# A nanobody on the sheet and tail of an Acidianus AsnC regulator

The nanobody covers a β-sheet face of its target, an AsnC family transcriptional regulator from Acidianus. The middle of this face is hydrophobic. Around it lie the end of a helix, an N-terminal loop and a charged C-terminal tail.

Target sequence, possibly a single domain: MNLNESSGKPVSAIVLVNTDAGGEEEVYNRLREMKEVSQVFIVYGVYDVVAVVEASDMETLRNFISSSIRKIPKVRSTLTMIIMESKLQEKA

Starting nanobody: QVQLVESGGGLVQAGGSLRLSCAASGFTSTILIMHWYRQAPGKEREWVAAITIEKGRTHYADSVKGRFTISRDNAKNTVYLQMNSLKPEDTAVYYCNVIALTPDLEVLQYWGQGTQVTVSA

Numbering runs sequentially along each chain, with no antibody scheme. At the start, CDR1 and CDR3 cover the sheet, CDR2 reaches toward the helix end, and the far end of CDR3 follows the tail.

All structures and outcomes here are computed, with each verdict resting on a predicted interface and none on an assay. Every mutant is built on the best design so far, the baseline, and compared with it.

## The helix end and the adjoining sheet

The first mutant is I33L+K55G+L101I. Binder K55 hydrogen-bonds to the backbone of target R32, M34 and V37, L101 lies on target F41, and I33 grazes target S12. The mutant ranks lower, and its pose is uncertain. A helix end exposes carbonyls that suit a positively charged donor, so removing the lysine is a plausible cost.

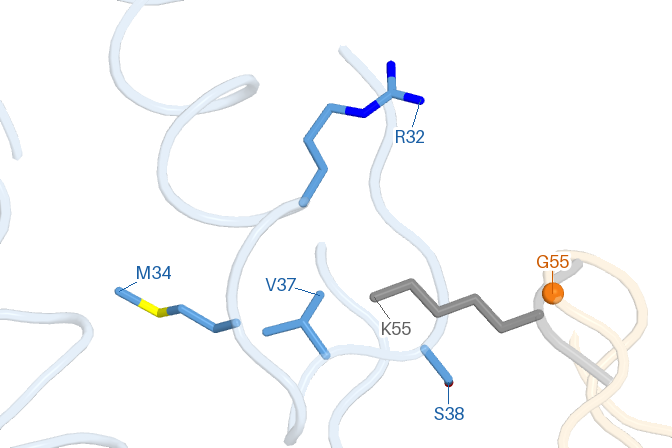
K55G beside target R32, M34, V37 and S38, with the old side chain gray, the new residue orange and the target blue. Only one of the repeated predictions is pictured each time, with dashes for its possible hydrogen bonds; only those that persist from model to model count as bonds in the text.

In I33T+R57G+Y110H, I33 changes along with two better-connected residues. R57 forms a salt bridge with target E54 and bonds to the backbone of target K35, while Y110 rests against target K91. The calculation strongly disfavors this set and gives no reliable pose. Glycine cannot replace the arginine's side-chain bonds, which may be part of the reason.

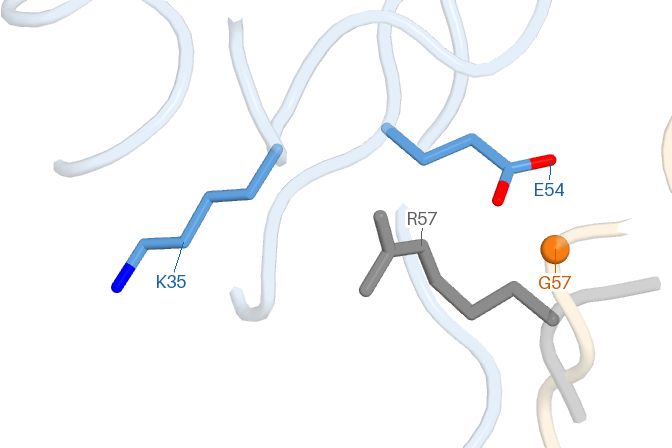
R57G with target K35 and E54.

I31Y+R57L+H59N changes the same arginine, along with H59, which touches target P10 and bonds to target E54, and I31, which brushes target Q39. It ranks far lower. No dependable structure emerges, but altering both partners of target E54 could leave that carboxylate poorly satisfied.

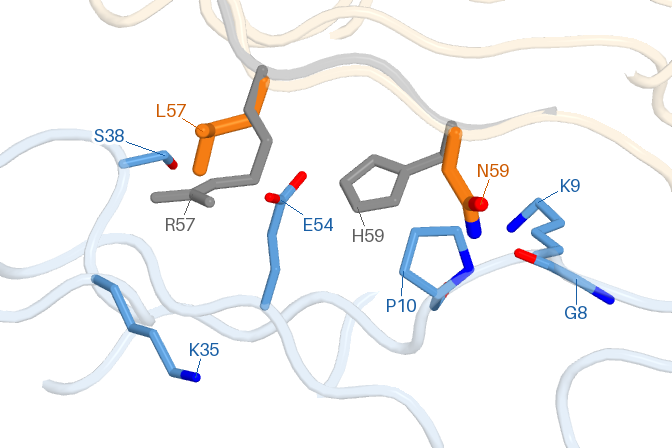
R57L and H59N laid onto the baseline pose, near target P10, K35 and E54.

L32N+L101Q+L105I acts on the middle of the sheet, where L32 covers target V52, L101 meets target F41 and L105 meets target L16 and V50. It is predicted to destabilize the complex severely, and the nanobody has no clear placement. The likely trouble is placing amides on a surface that offers them few hydrogen bonds. The starting design remains the baseline.

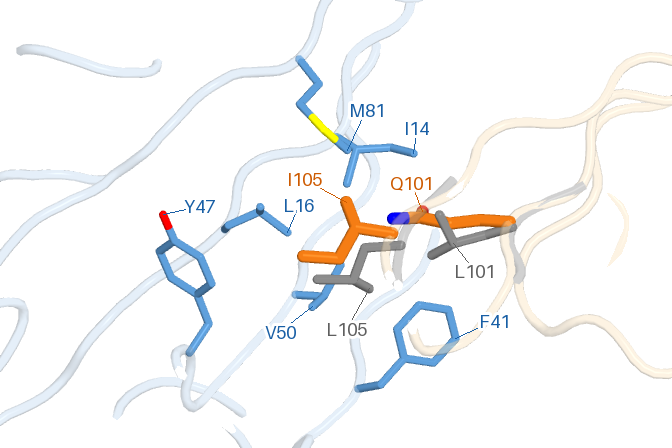
L105I and L101Q superposed on the baseline pose, with target L16, F41 and V50.

## The last strand, the tail and the sheet edge

R57N+I99W+Q109S replaces the salt-bridging arginine, I99 over target I83 and E85, and Q109 against target L88. This mutant ranks higher, and all three mutations enter the baseline. N57 gives up the salt bridge but still bonds to the backbone of target K35. W99 extends to target L88, and S109 pairs its backbone with that of target Q89 and K91. Framework Y37 also gains hydrogen bonds to target K9 and E85. A better-seated tail may explain the gain, though no mutation is isolated.

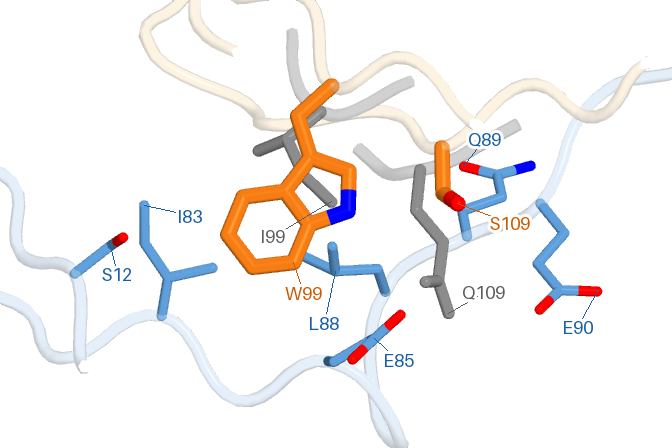
Q109S and I99W among target I83, E85, L88, Q89 and E90.

Next, L32G+S109T+Y110F alters that serine, the leucine on target V52 and the tyrosine on target K91. The ranking hardly moves. G32 makes little contact, T109 keeps target L88 but loses the backbone pairing, and F110 shifts to target E90. New backbone hydrogen bonds from binder T30 and L101 to target Q39 may compensate. The mutations are not kept.

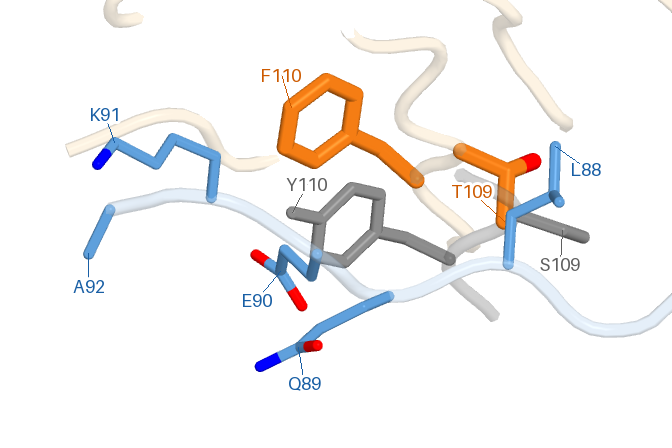
S109T and Y110F along target L88 through A92.

L32Y+T52N+H59M changes the residues sitting on target V52, S38 and P10, respectively. It is far inferior by the score, with no trustworthy pose. Both positions 32 and 52 receive larger side chains, so crowding against the sheet is a reasonable guess.

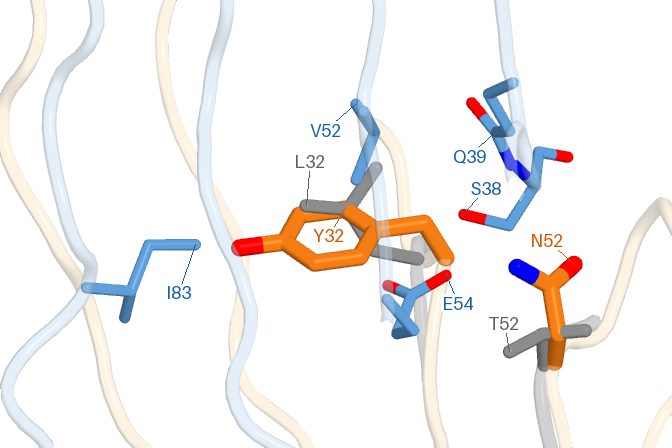
L32Y and T52N laid onto the baseline pose, near target S38, Q39, V52 and E54.

In I31P+P103A+S109H, the outgoing I31 has a backbone hydrogen bond to target Q39, P103 has no consistent partner, and S109 pairs with the tail. The calculation is indifferent, so the baseline stands. P31 only skims target Q39, and H109 trades the pairing for faint contact with target I83 and M84. Fresh packing elsewhere, including binder L32 on target F41, may offset these losses.

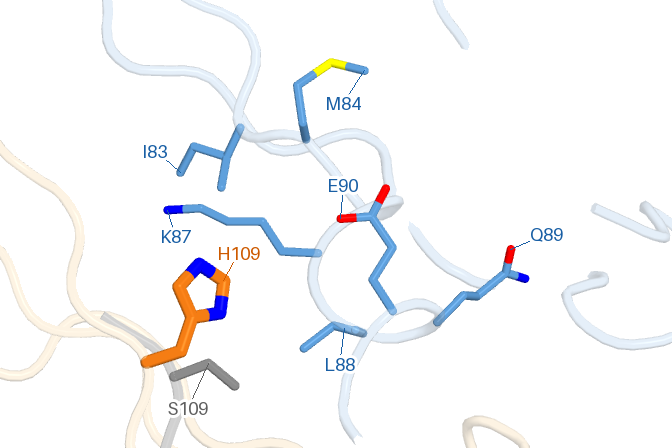
S109H with target I83, M84 and K87 through E90.

K55N+L101Y+S109G touches the lysine at the helix end, the leucine on target F41 and the serine on the tail. It is computed to be very unfavorable, and its contacts cannot be read with confidence. Asparagine is probably too short to stand in for lysine, although a bulky tyrosine or a flexible glycine could also contribute.

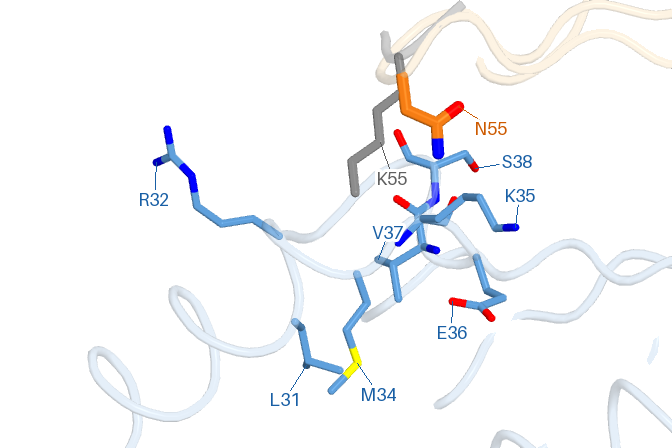
K55N placed on the baseline pose, beside target R32, M34, V37 and S38.

L105W+E106F+S109D stays within CDR3, where L105 contacts target V50, E106 lightly touches target Q89 and S109 lies against target L88 and E90. The mutant ranks far lower and yields no settled pose. Aspartate may be repelled by target E90, and the two large rings may be hard to accommodate.

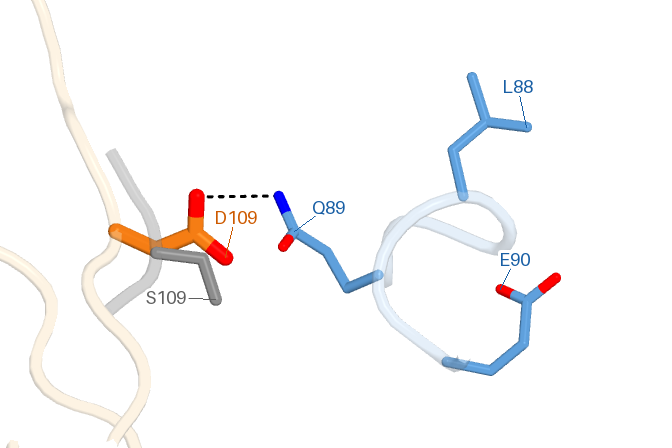
S109D next to target L88, Q89 and E90.

With I31T+T52H+S109R, the serine changes again, together with I31 at target Q39 and T52 on target S38. The calculation heavily disfavors the combination and leaves its geometry in doubt. Position 52 has again grown, which fits the idea of limited room, but the other mutations cannot be cleared.

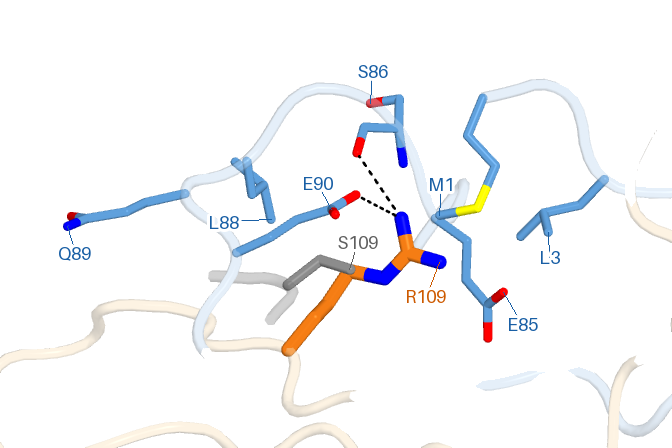
S109R with target M1, L3, E85, L88 and E90.

## The hydrophobic patch and its borders

N57A+V107M+Y110R replaces the asparagine bonded to target K35, the valine nestled among target I14, I83 and L88, and the tyrosine on target K91. A large destabilization is predicted, without a credible pose. Each mutation is suspect: alanine has no side-chain donor, methionine may overfill the valine's niche, and arginine brings positive charge near a lysine.

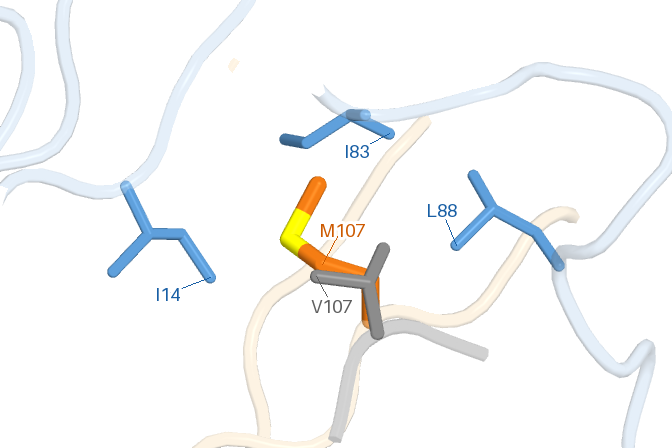
V107M amid target I14, I83 and L88.

E54Y+L101V+L105S changes the binder's own E54, which leans on target Q39, and the leucines over target F41 and V50. By the score it is much inferior. The model offers no firm arrangement, but shortening both leucines, and making one polar, probably uncovers hydrophobic surface.

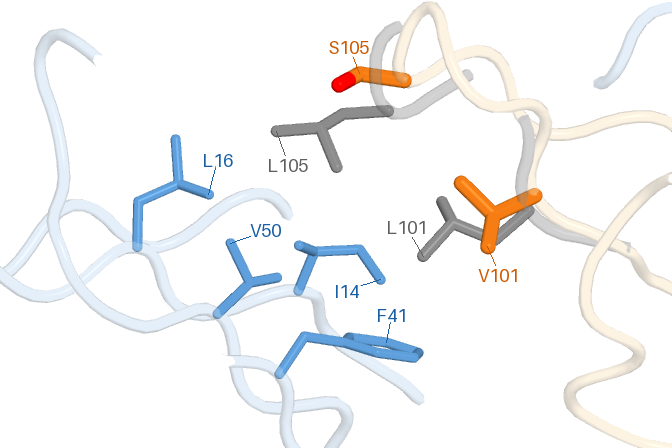
L105S and L101V overlaid on the baseline pose, with target I14, L16, F41 and V50.

L32I+I53V+L105Y changes the leucines on target V52 and V50, plus I53, which has no stable contact. It is computed to be favorable and becomes the baseline. I32 keeps target V52 and V53 just reaches target Q39. Y105 spreads across target L16, Y47 and V50, while L101 picks up target I14. Fuller coverage of the patch by the tyrosine ring is an attractive explanation, though unproven. Size alone is no guarantee, given the earlier mutant with tryptophan here.

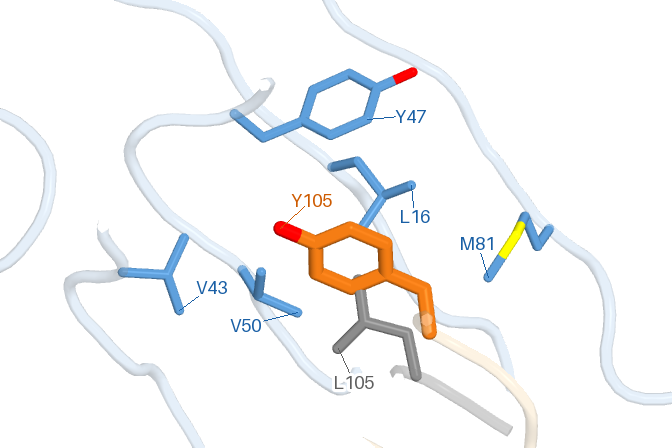
L105Y against target L16, V43, Y47, V50 and M81.

## The tail and the CDR2 rim

L108I+S109T+Y110L alters consecutive residues running alongside target L88 through K91. It ranks about level with the baseline and is not adopted. T109 preserves the backbone pairing this time, I108 and L110 both touch target K91, and binder N57 and H59 gain bonds to target E54. Position 110 seems not to need a ring, perhaps because any sizeable nonpolar group can lie along a lysine's methylenes.

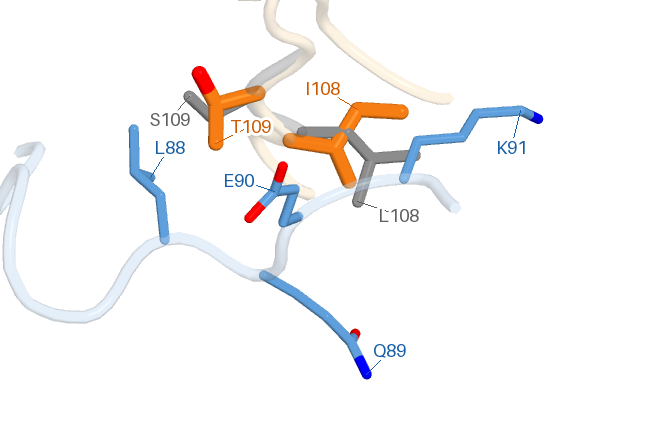
S109T and L108I beside target L88, Q89, E90 and K91.

E54G+H59Y+Y110M replaces the binder's contacts with target Q39, P10 and K91, in that order. The computed effect is neutral, leaving the baseline in place. G54 retains little contact, Y59 touches target S6 as well as P10, and M110 stays on target K91. Binder I31 and V53 now engage target Q39, which may make the glutamate dispensable.

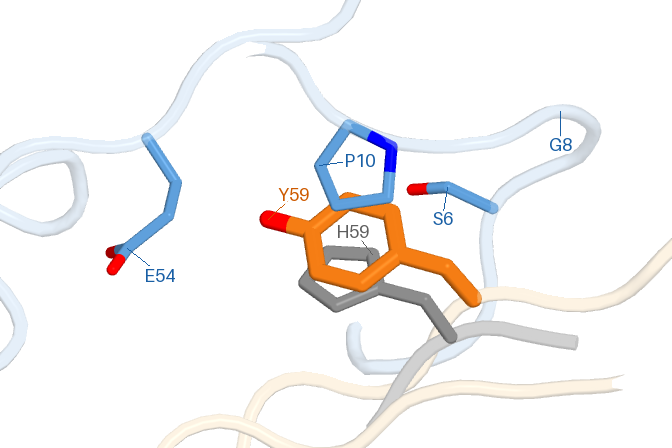
H59Y near target S6, G8, P10 and E54.

E54G+W99I+S109Q removes that glutamate again and restores the starting residues in place of W99, on target I83, E85 and L88, and S109, on the tail. The mutant is neither favored nor disfavored, and is not carried forward. I99 contacts target I83 and L88, while Q109 keeps the pairing and adds a bond to the backbone of target E85. In this background, then, the pairing needs neither tryptophan nor serine, a warning against crediting either for the earlier gain.

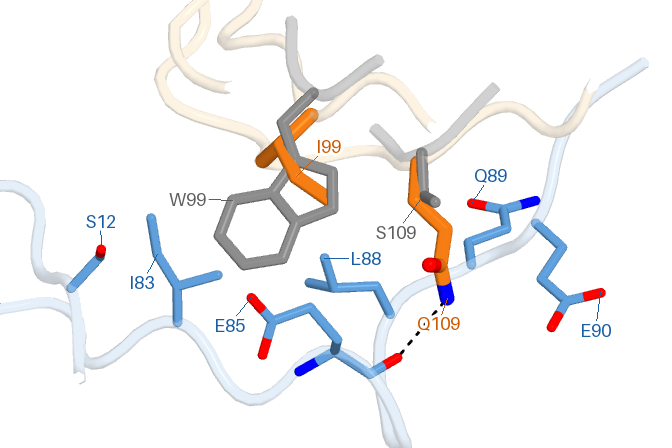
S109Q and W99I with target I83, E85, L88, Q89 and E90.

T30I+T52S+K55R changes the threonines on target F41 and S38 and the lysine at the helix end. It is predicted to stabilize the complex, and the baseline takes all three mutations. I30 stays on target F41, and S52 only grazes target S38 and E54. R55 retains the bonds to the backbone of target R32, M34 and V37, lies against target K35 and adds a main-chain bond with target S38. Binder I31 and H59 gain bonds to target Q39 and E54, respectively. The smaller serine may let CDR2 settle closer, and isoleucine should suit the phenyl ring, but the contributions cannot be separated.

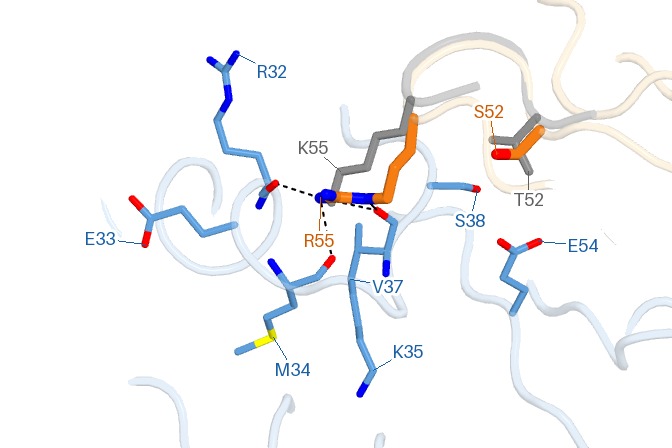
K55R and T52S with target R32, M34, K35, V37, S38 and E54.

S52L+W99L+Y110E replaces the serine near target S38, the tryptophan over target I83, E85 and L88, and the tyrosine on target K91. It ranks far lower, has no convincing pose and is discarded. Leucine may crowd position 52, and any attraction between the new glutamate and target K91 is not enough to rescue the set.

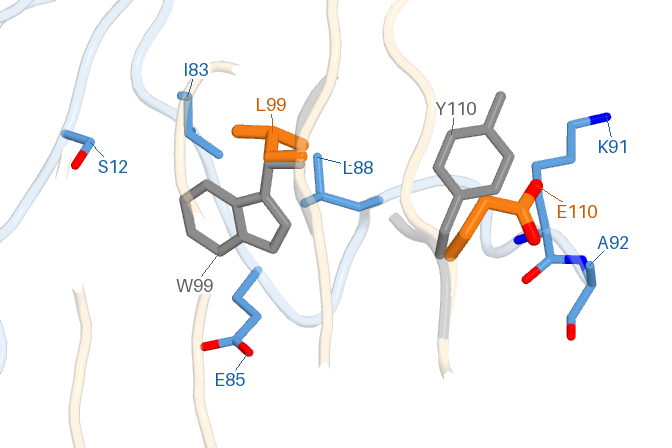
W99L and Y110E laid onto the baseline pose, near target I83, E85, L88 and K91.

## The interface as a whole

The best design carries T30I+L32I+T52S+I53V+K55R+R57N+I99W+L105Y+Q109S. It ranks far higher than the start, and its interface is predicted with confidence.

Its sequence: QVQLVESGGGLVQAGGSLRLSCAASGFTSIIIIMHWYRQAPGKEREWVAAISVERGNTHYADSVKGRFTISRDNAKNTVYLQMNSLKPEDTAVYYCNVWALTPDYEVLSYWGQGTQVTVSA

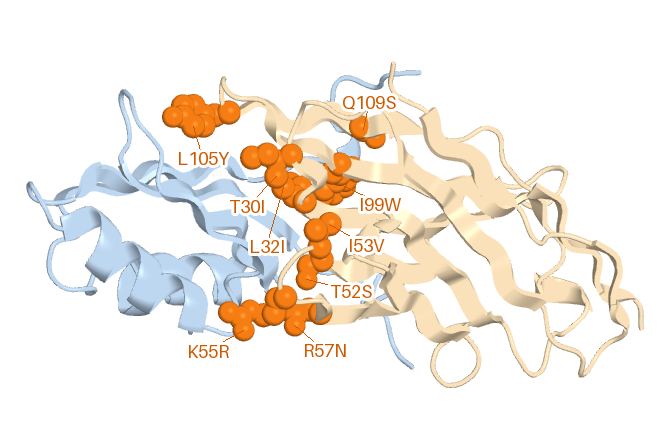
The final complex, with the target pale blue, the binder pale orange and side chains that differ from the start as orange spheres.

Because the mutations come in groups, the preferences at each position are inferences. On the sheet, the predictions favor broad hydrophobic cover: I30 on target F41, I32 on target V52, L101 and V107 around target I14, and Y105 across target L16, Y47 and V50. Either tryptophan or isoleucine serves at binder position 99. Every mutant that replaces L101 ranks lower, even when the substitute is conservative.

In CDR2, they favor a long, positively charged donor at 55 for the backbone at the helix end, a small serine or threonine at 52, and a hydrogen-bonding asparagine or arginine at 57. The starting salt bridge appears optional.

Along the tail, the best design pairs backbone with backbone at binder position 109, though some mutants lose that pairing at no net cost. Serine, threonine, glutamine and histidine are all tolerated there, as are tyrosine, phenylalanine, leucine and methionine at 110.

The choices to avoid are those seen only in disfavored mutants: larger residues at 52, short ones at 55, side chains without a donor at 57, small polar groups over the hydrophobic patch, glycine or a charge at 109, and histidine or a charge at 110.